# A minibinder along a strand of an endospore appendage protein

The surface covered by the binder was an exposed β-strand and its neighbouring loops on an S-Ena type endospore appendage protein from Chengkuizengella. Every structure and binding outcome described here was a computed prediction, not a measurement.

Target sequence: MSCYSSKSDVCCPISCAGIKLFPTQLILIKRCTPIRHACDNVEFNIFQTTLSPTSTELPKGFITVMNNSTECFMTVNVTENGNLPVPYQNIPPGGSITIEVNDLVSVDIVCNDGNDMPVAGAFCEGTFEADLQYSITK

Starting binder, 64 residues: SLLSELLKNPGWNRITILFDTLEEAEEEKEEVIEEYREYFGSDDGLTIRIEEDEDGIYHLIYEF

The binder's first strand paired with the target through backbone hydrogen bonds, running from W12 to L18 opposite target C32 to L26. Its first helix lay over target I27, I29 and Y134 and reached T49 and T50. Each round mutated the working design, the best found up to that point.

## The paired strand and its entry loop

Round 1 introduced I17E, and the binder was predicted to bind the target less well. In the binder's first strand, isoleucine had rested against target Q25 and I27, whereas glutamate kept only I27. A charged group was probably a poor replacement for hydrocarbon beside that nonpolar side chain.

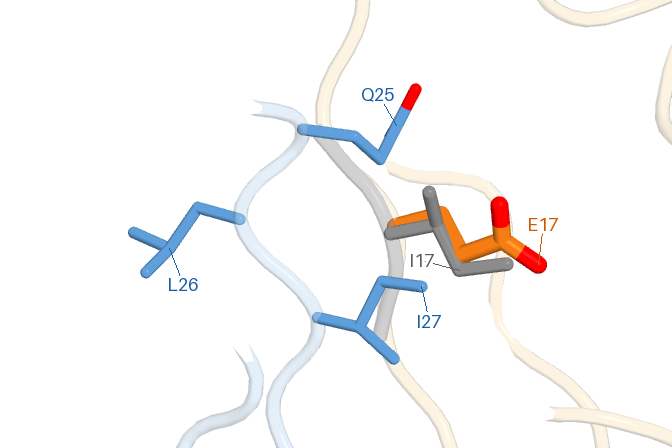
I17E beside target Q25, L26 and I27, with the old side chain gray, the new one orange and target residues blue. Throughout, dashed lines are the polar contacts of just the one model drawn; the description keeps to bonds found in a majority of the models.

Round 2 combined N9P and W12N, which, from what the model said, likely diminished binding. Proline in the binder's loop could not reproduce the hydrogen bonds from N9 to target N45 and the I46 backbone. Asparagine at 12 preserved strand pairing but gave up tryptophan's contact with target K30 and C32. Either loss could have mattered.

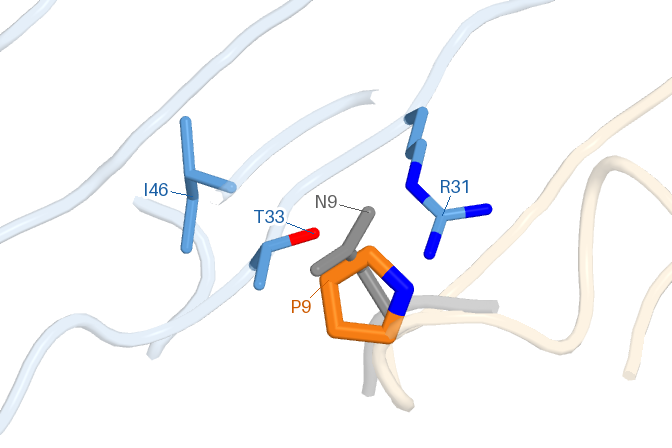
N9P near target R31, T33 and I46, with the old binder laid onto the new pose.

Round 3 brought W12D and F19H, and there was reason to expect weaker binding. The model could not place this variant reliably. Both mutations made aromatic positions on the strand more polar, perhaps sacrificing the cover that W12 gave target K30 and C32, and F19 gave Q25.

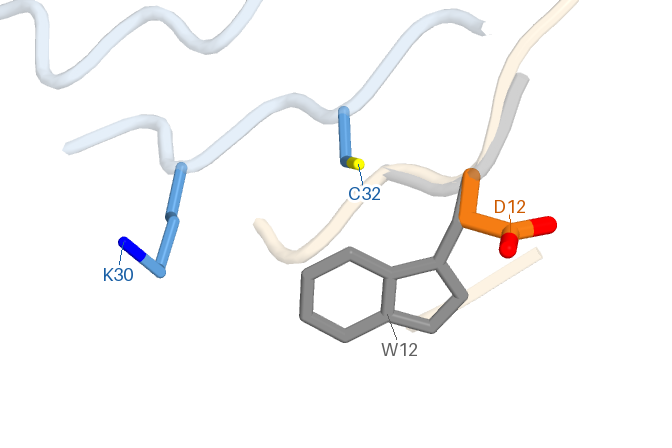
W12D with target K30 and C32.

## The first helix and the surrounding contacts

In round 4, E5R, K8R and I17L appeared to leave the modelled binder worse at binding. No dependable pose emerged. Helix residue E5 had hydrogen-bonded to target T49, T50 and Y134, and K8 had leaned on T50. Reversing the charge at 5 may have disrupted that arrangement, though the milder changes at 8 and 17 could also have contributed.

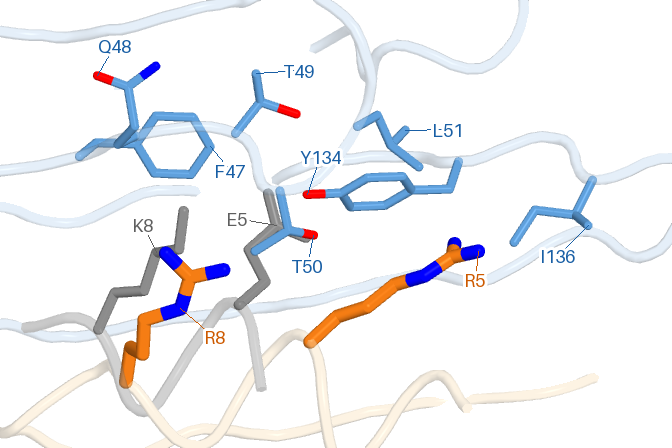
E5R and K8R near target T49, T50 and Y134.

With L6P, P10R and I17H in round 5, the binder was predicted to bind far worse. Its position became uncertain. L6 had contacted target I29 and R31, and the P10 backbone had bonded to T33. Proline tends to break helices, while histidine brought polarity to the site beside target I27, so several causes were possible.

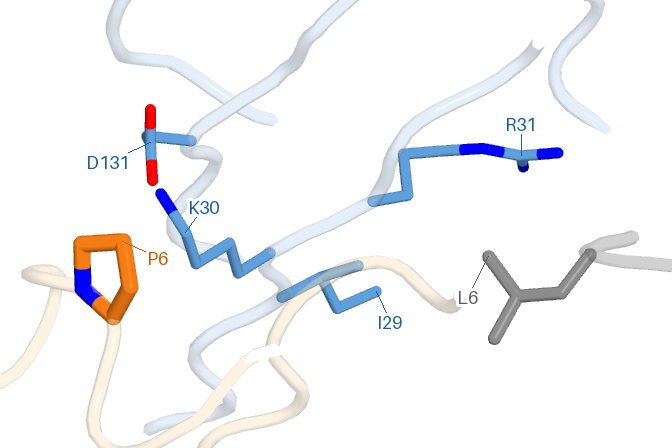
L6P near target I29, K30 and R31, with the variant laid onto the earlier design's pose.

Round 6 paired I15T with D20E, which by the model's account likely reduced binding. Strand residue I15 had touched target I29, and loop residue D20 had formed a salt bridge with target K20. Threonine added a hydroxyl and glutamate lengthened the acid, but without a trustworthy pose neither effect could be traced.

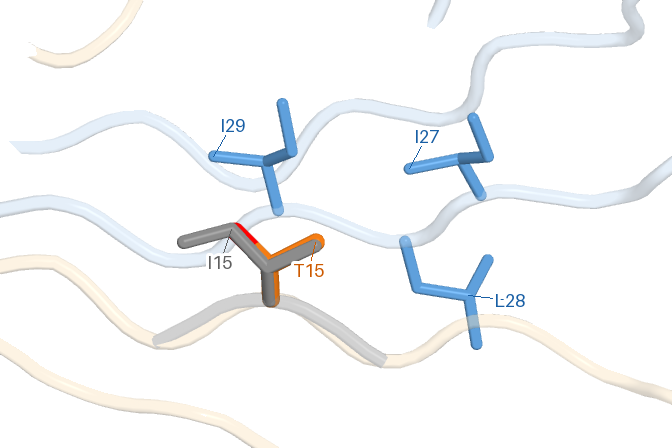
I15T near target I27, L28 and I29, with the variant laid onto the earlier design's pose.

Round 7 tried E5L, T16V and D20E, giving reason to expect weaker binding. Again the placement was unresolved. Leucine could not supply the side-chain hydrogen bonds of E5. Valine could in principle have kept the backbone pairing of T16 with target L28, and glutamate retained the charge of D20.

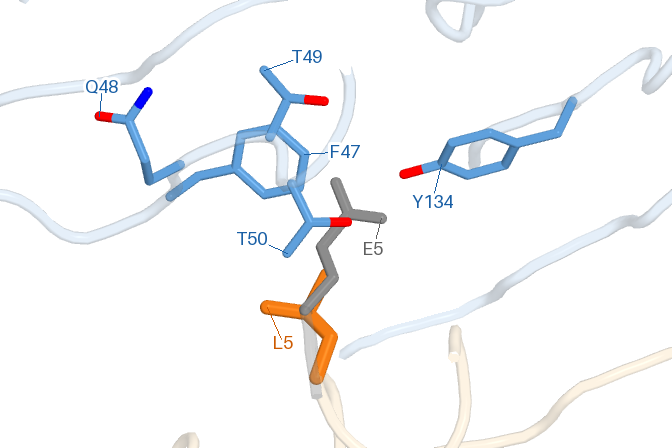
E5L near target T49, T50 and Y134.

In round 8, E5I, L6K and K8N appeared to leave modelled binding about the same, and the working design was retained. The helix contacts were rearranged: I5 met target I29 and F47, K6 paired its backbone with Q48, and N8 had no lasting partner. Binder L3 and S4 gained backbone bonds around target T49 and T50, while L2 and I15 lost I29. Gains and losses may have cancelled.

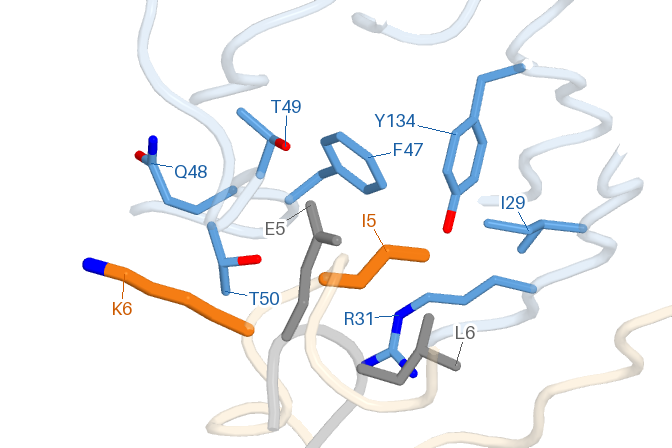
E5I and L6K among target I29, F47, Q48, T49 and T50.

With K8A alone in round 9, the binder was predicted to bind more weakly. Alanine only grazed target T50, which lysine's long side chain had lain against. Binder L2, E5 and L6 also lost contacts, although E5 settled against target Y134, suggesting that the truncation disturbed the seating of the helix.

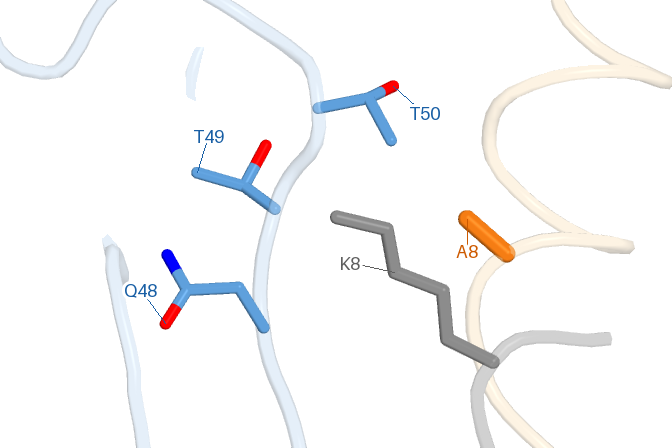
K8A near target Q48, T49 and T50.

## The middle of the strand and its flanks

Round 10 introduced R14L and G45N, which the model indicated likely enhanced binding, and both entered the working design. Leucine kept the same backbone pairing with target K30 as arginine had. Binder position 45, in a loop, made no persistent contact before or after. The contacts did not explain the gain or assign it to either mutation.

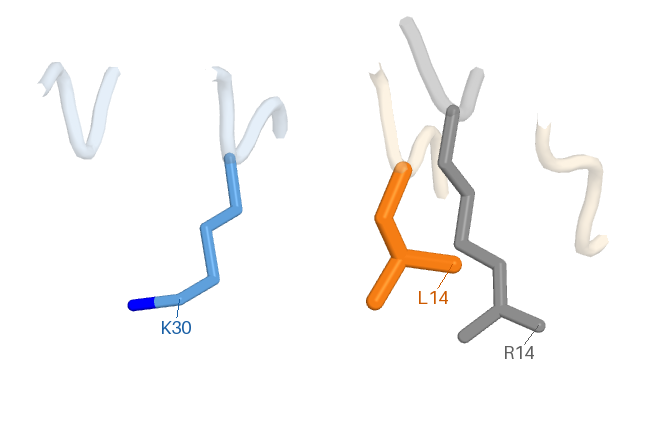
R14L beside target K30.

Round 11 combined E5N, L14Y and T16Y, and much weaker binding was to be expected. The model found no convincing arrangement. Asparagine shortened and neutralised the helix side chain facing target T49 and T50, while two bulky tyrosines may have crowded the strand opposite target K30 and L28.

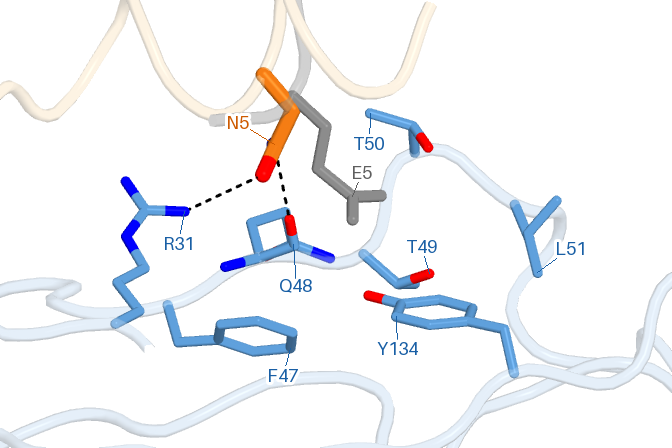
E5N near target T49, T50 and Y134.

In round 12, E5T and F19T appeared to leave the modelled binder far worse at binding. Its pose was indeterminate. Threonine offered less reach than glutamate toward target T49 and Y134, and much less surface than phenylalanine against target Q25, though their effects could not be separated.

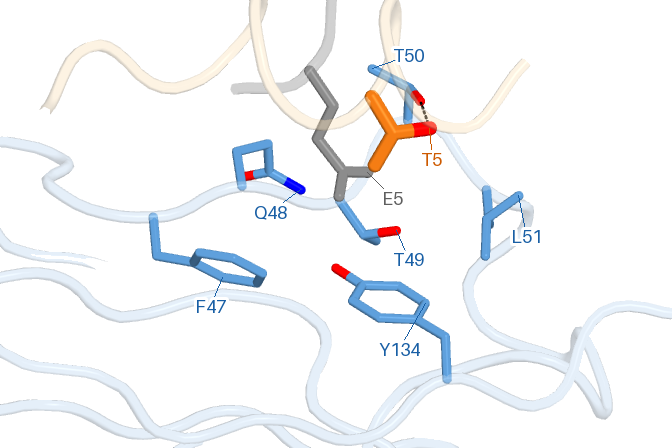
E5T with target T49, T50 and Y134.

With W12I and D20F in round 13, the binder was predicted to bind much less well. No reliable complex was obtained. In the working design, W12 lay against target K30 and D20 only brushed target F22. Isoleucine probably could not match the broad indole ring, and phenylalanine put a large nonpolar group in a formerly acidic loop position.

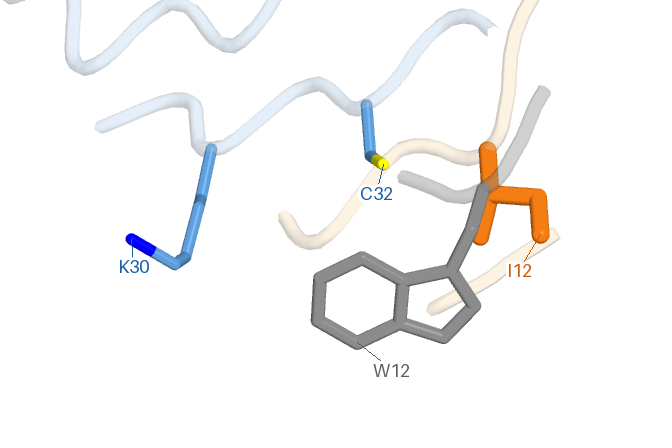
W12I with target K30 and C32.

Round 14 brought L14M, I15A and T16D, which the model suggested greatly enhanced binding, and all were carried forward. Methionine added side-chain contact with target K30, alanine largely withdrew from I29, and aspartate kept the backbone pairing with L28. Binder N9 gained contact with target R31 and hydrogen bonds to C32 and T33, while releasing I46, and L6 let go of R31.

The smaller residue at 15 may have allowed the loop to reseat, and the acid at 16 may have complemented target K30, although no salt bridge was seen there. Neither explanation was tested separately.

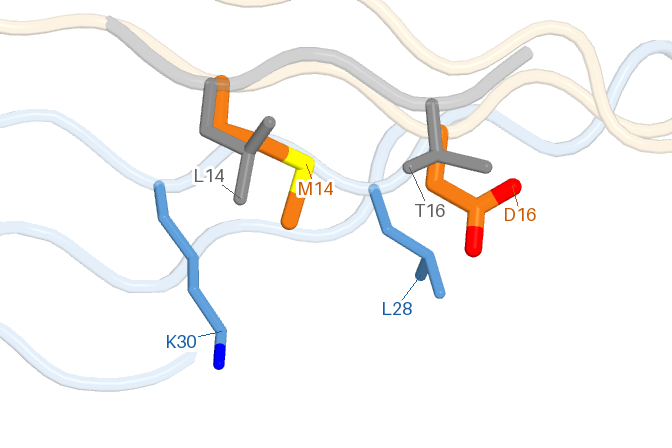
L14M and T16D beside target L28 and K30.

Round 15 made the single mutation M14R, with reason to expect stronger binding, and it joined the working design. Backbone pairing with target K30 persisted, but methionine's side-chain contact disappeared, as did a salt bridge between binder E24 and target K138. These losses did not account for the improvement. Arginine might have suited the newly acidic D16, two positions along the same strand face.

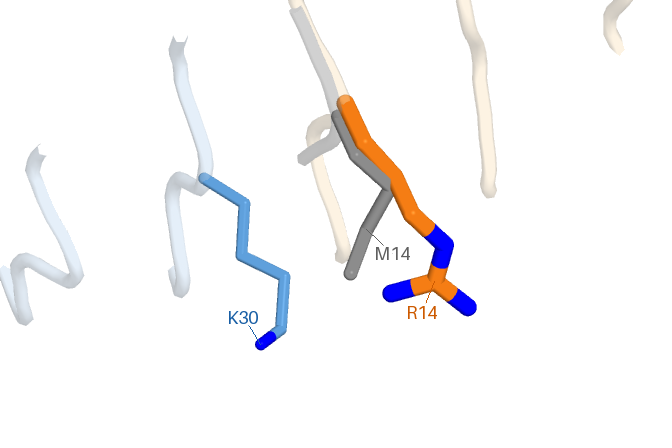
M14R beside target K30.

## The rim of the interface

In round 16, N13D, R14Q and I57W appeared to leave the modelled binder far worse at binding. It could not be positioned with confidence. N13 had only skimmed target K30 and R31, R14 had paired with K30, and I57, on the third strand, had touched target F22. The strand's added negative charge or tryptophan's bulk could have been responsible.

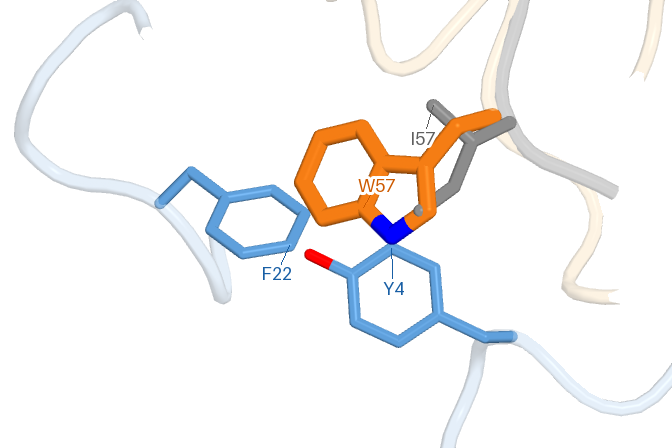
I57W near target Y4 and F22, with the variant laid onto the earlier design's pose.

With E5T and D55M in round 17, the binder's predicted binding was far weaker. E5 had lain against target T49 and T50, whereas threonine touched and hydrogen-bonded to T50 alone. Loop position 55 stayed clear of the target with either side chain. So modest a change in contacts did not explain so large a decline.

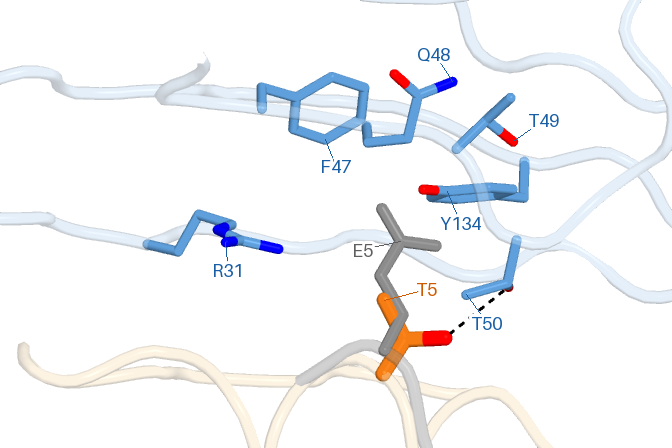
E5T near target T49, T50 and Y134.

## The whole interface

The best design was the one from round 15, with a confidently modelled interface and far better predicted binding than the start. Because arginine had returned at 14, its net mutations were I15A, T16D and G45N.

Final binder: SLLSELLKNPGWNRADILFDTLEEAEEEKEEVIEEYREYFGSDDNLTIRIEEDEDGIYHLIYEF

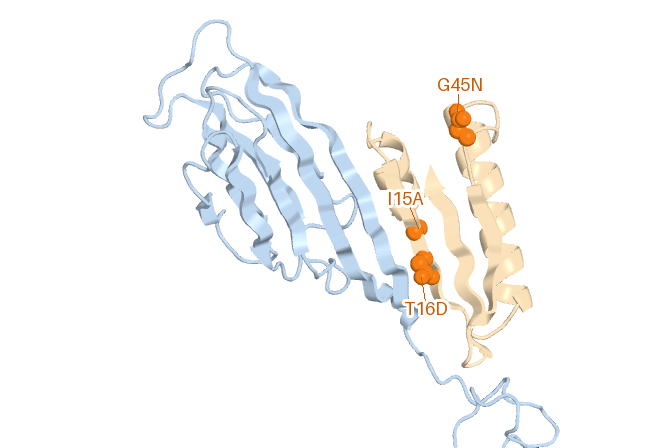
The whole final complex, with the target pale blue, the binder pale orange and side chains that differ from the start as orange spheres.

The predictions favored a binder strand whose positions 12, 14, 16 and 18 paired with target C32, K30, L28 and L26. Its best-performing side chains were a broad aromatic at 12, arginine at 14 with alanine at 15 and aspartate at 16, and nonpolar I17, L18 and F19 covering target Q25 to I27.

Around that strand, the favored design used L2 and L6 to cover the nonpolar patch at target I29, E5 to reach T49 and T50, and N9 to hydrogen-bond with C32 and T33. At the other end, acidic D20 and E24 met target K138 and K20, and I57 touched F22.

The clearest things to avoid, each predicted to weaken binding on its own, were glutamate at 17 and alanine at 8. Proline in the helix or at 9, loss of the aromatics at 12 and 19, tyrosines at 14 and 16, and most replacements of E5 were also disfavored, but only in combination with other mutations.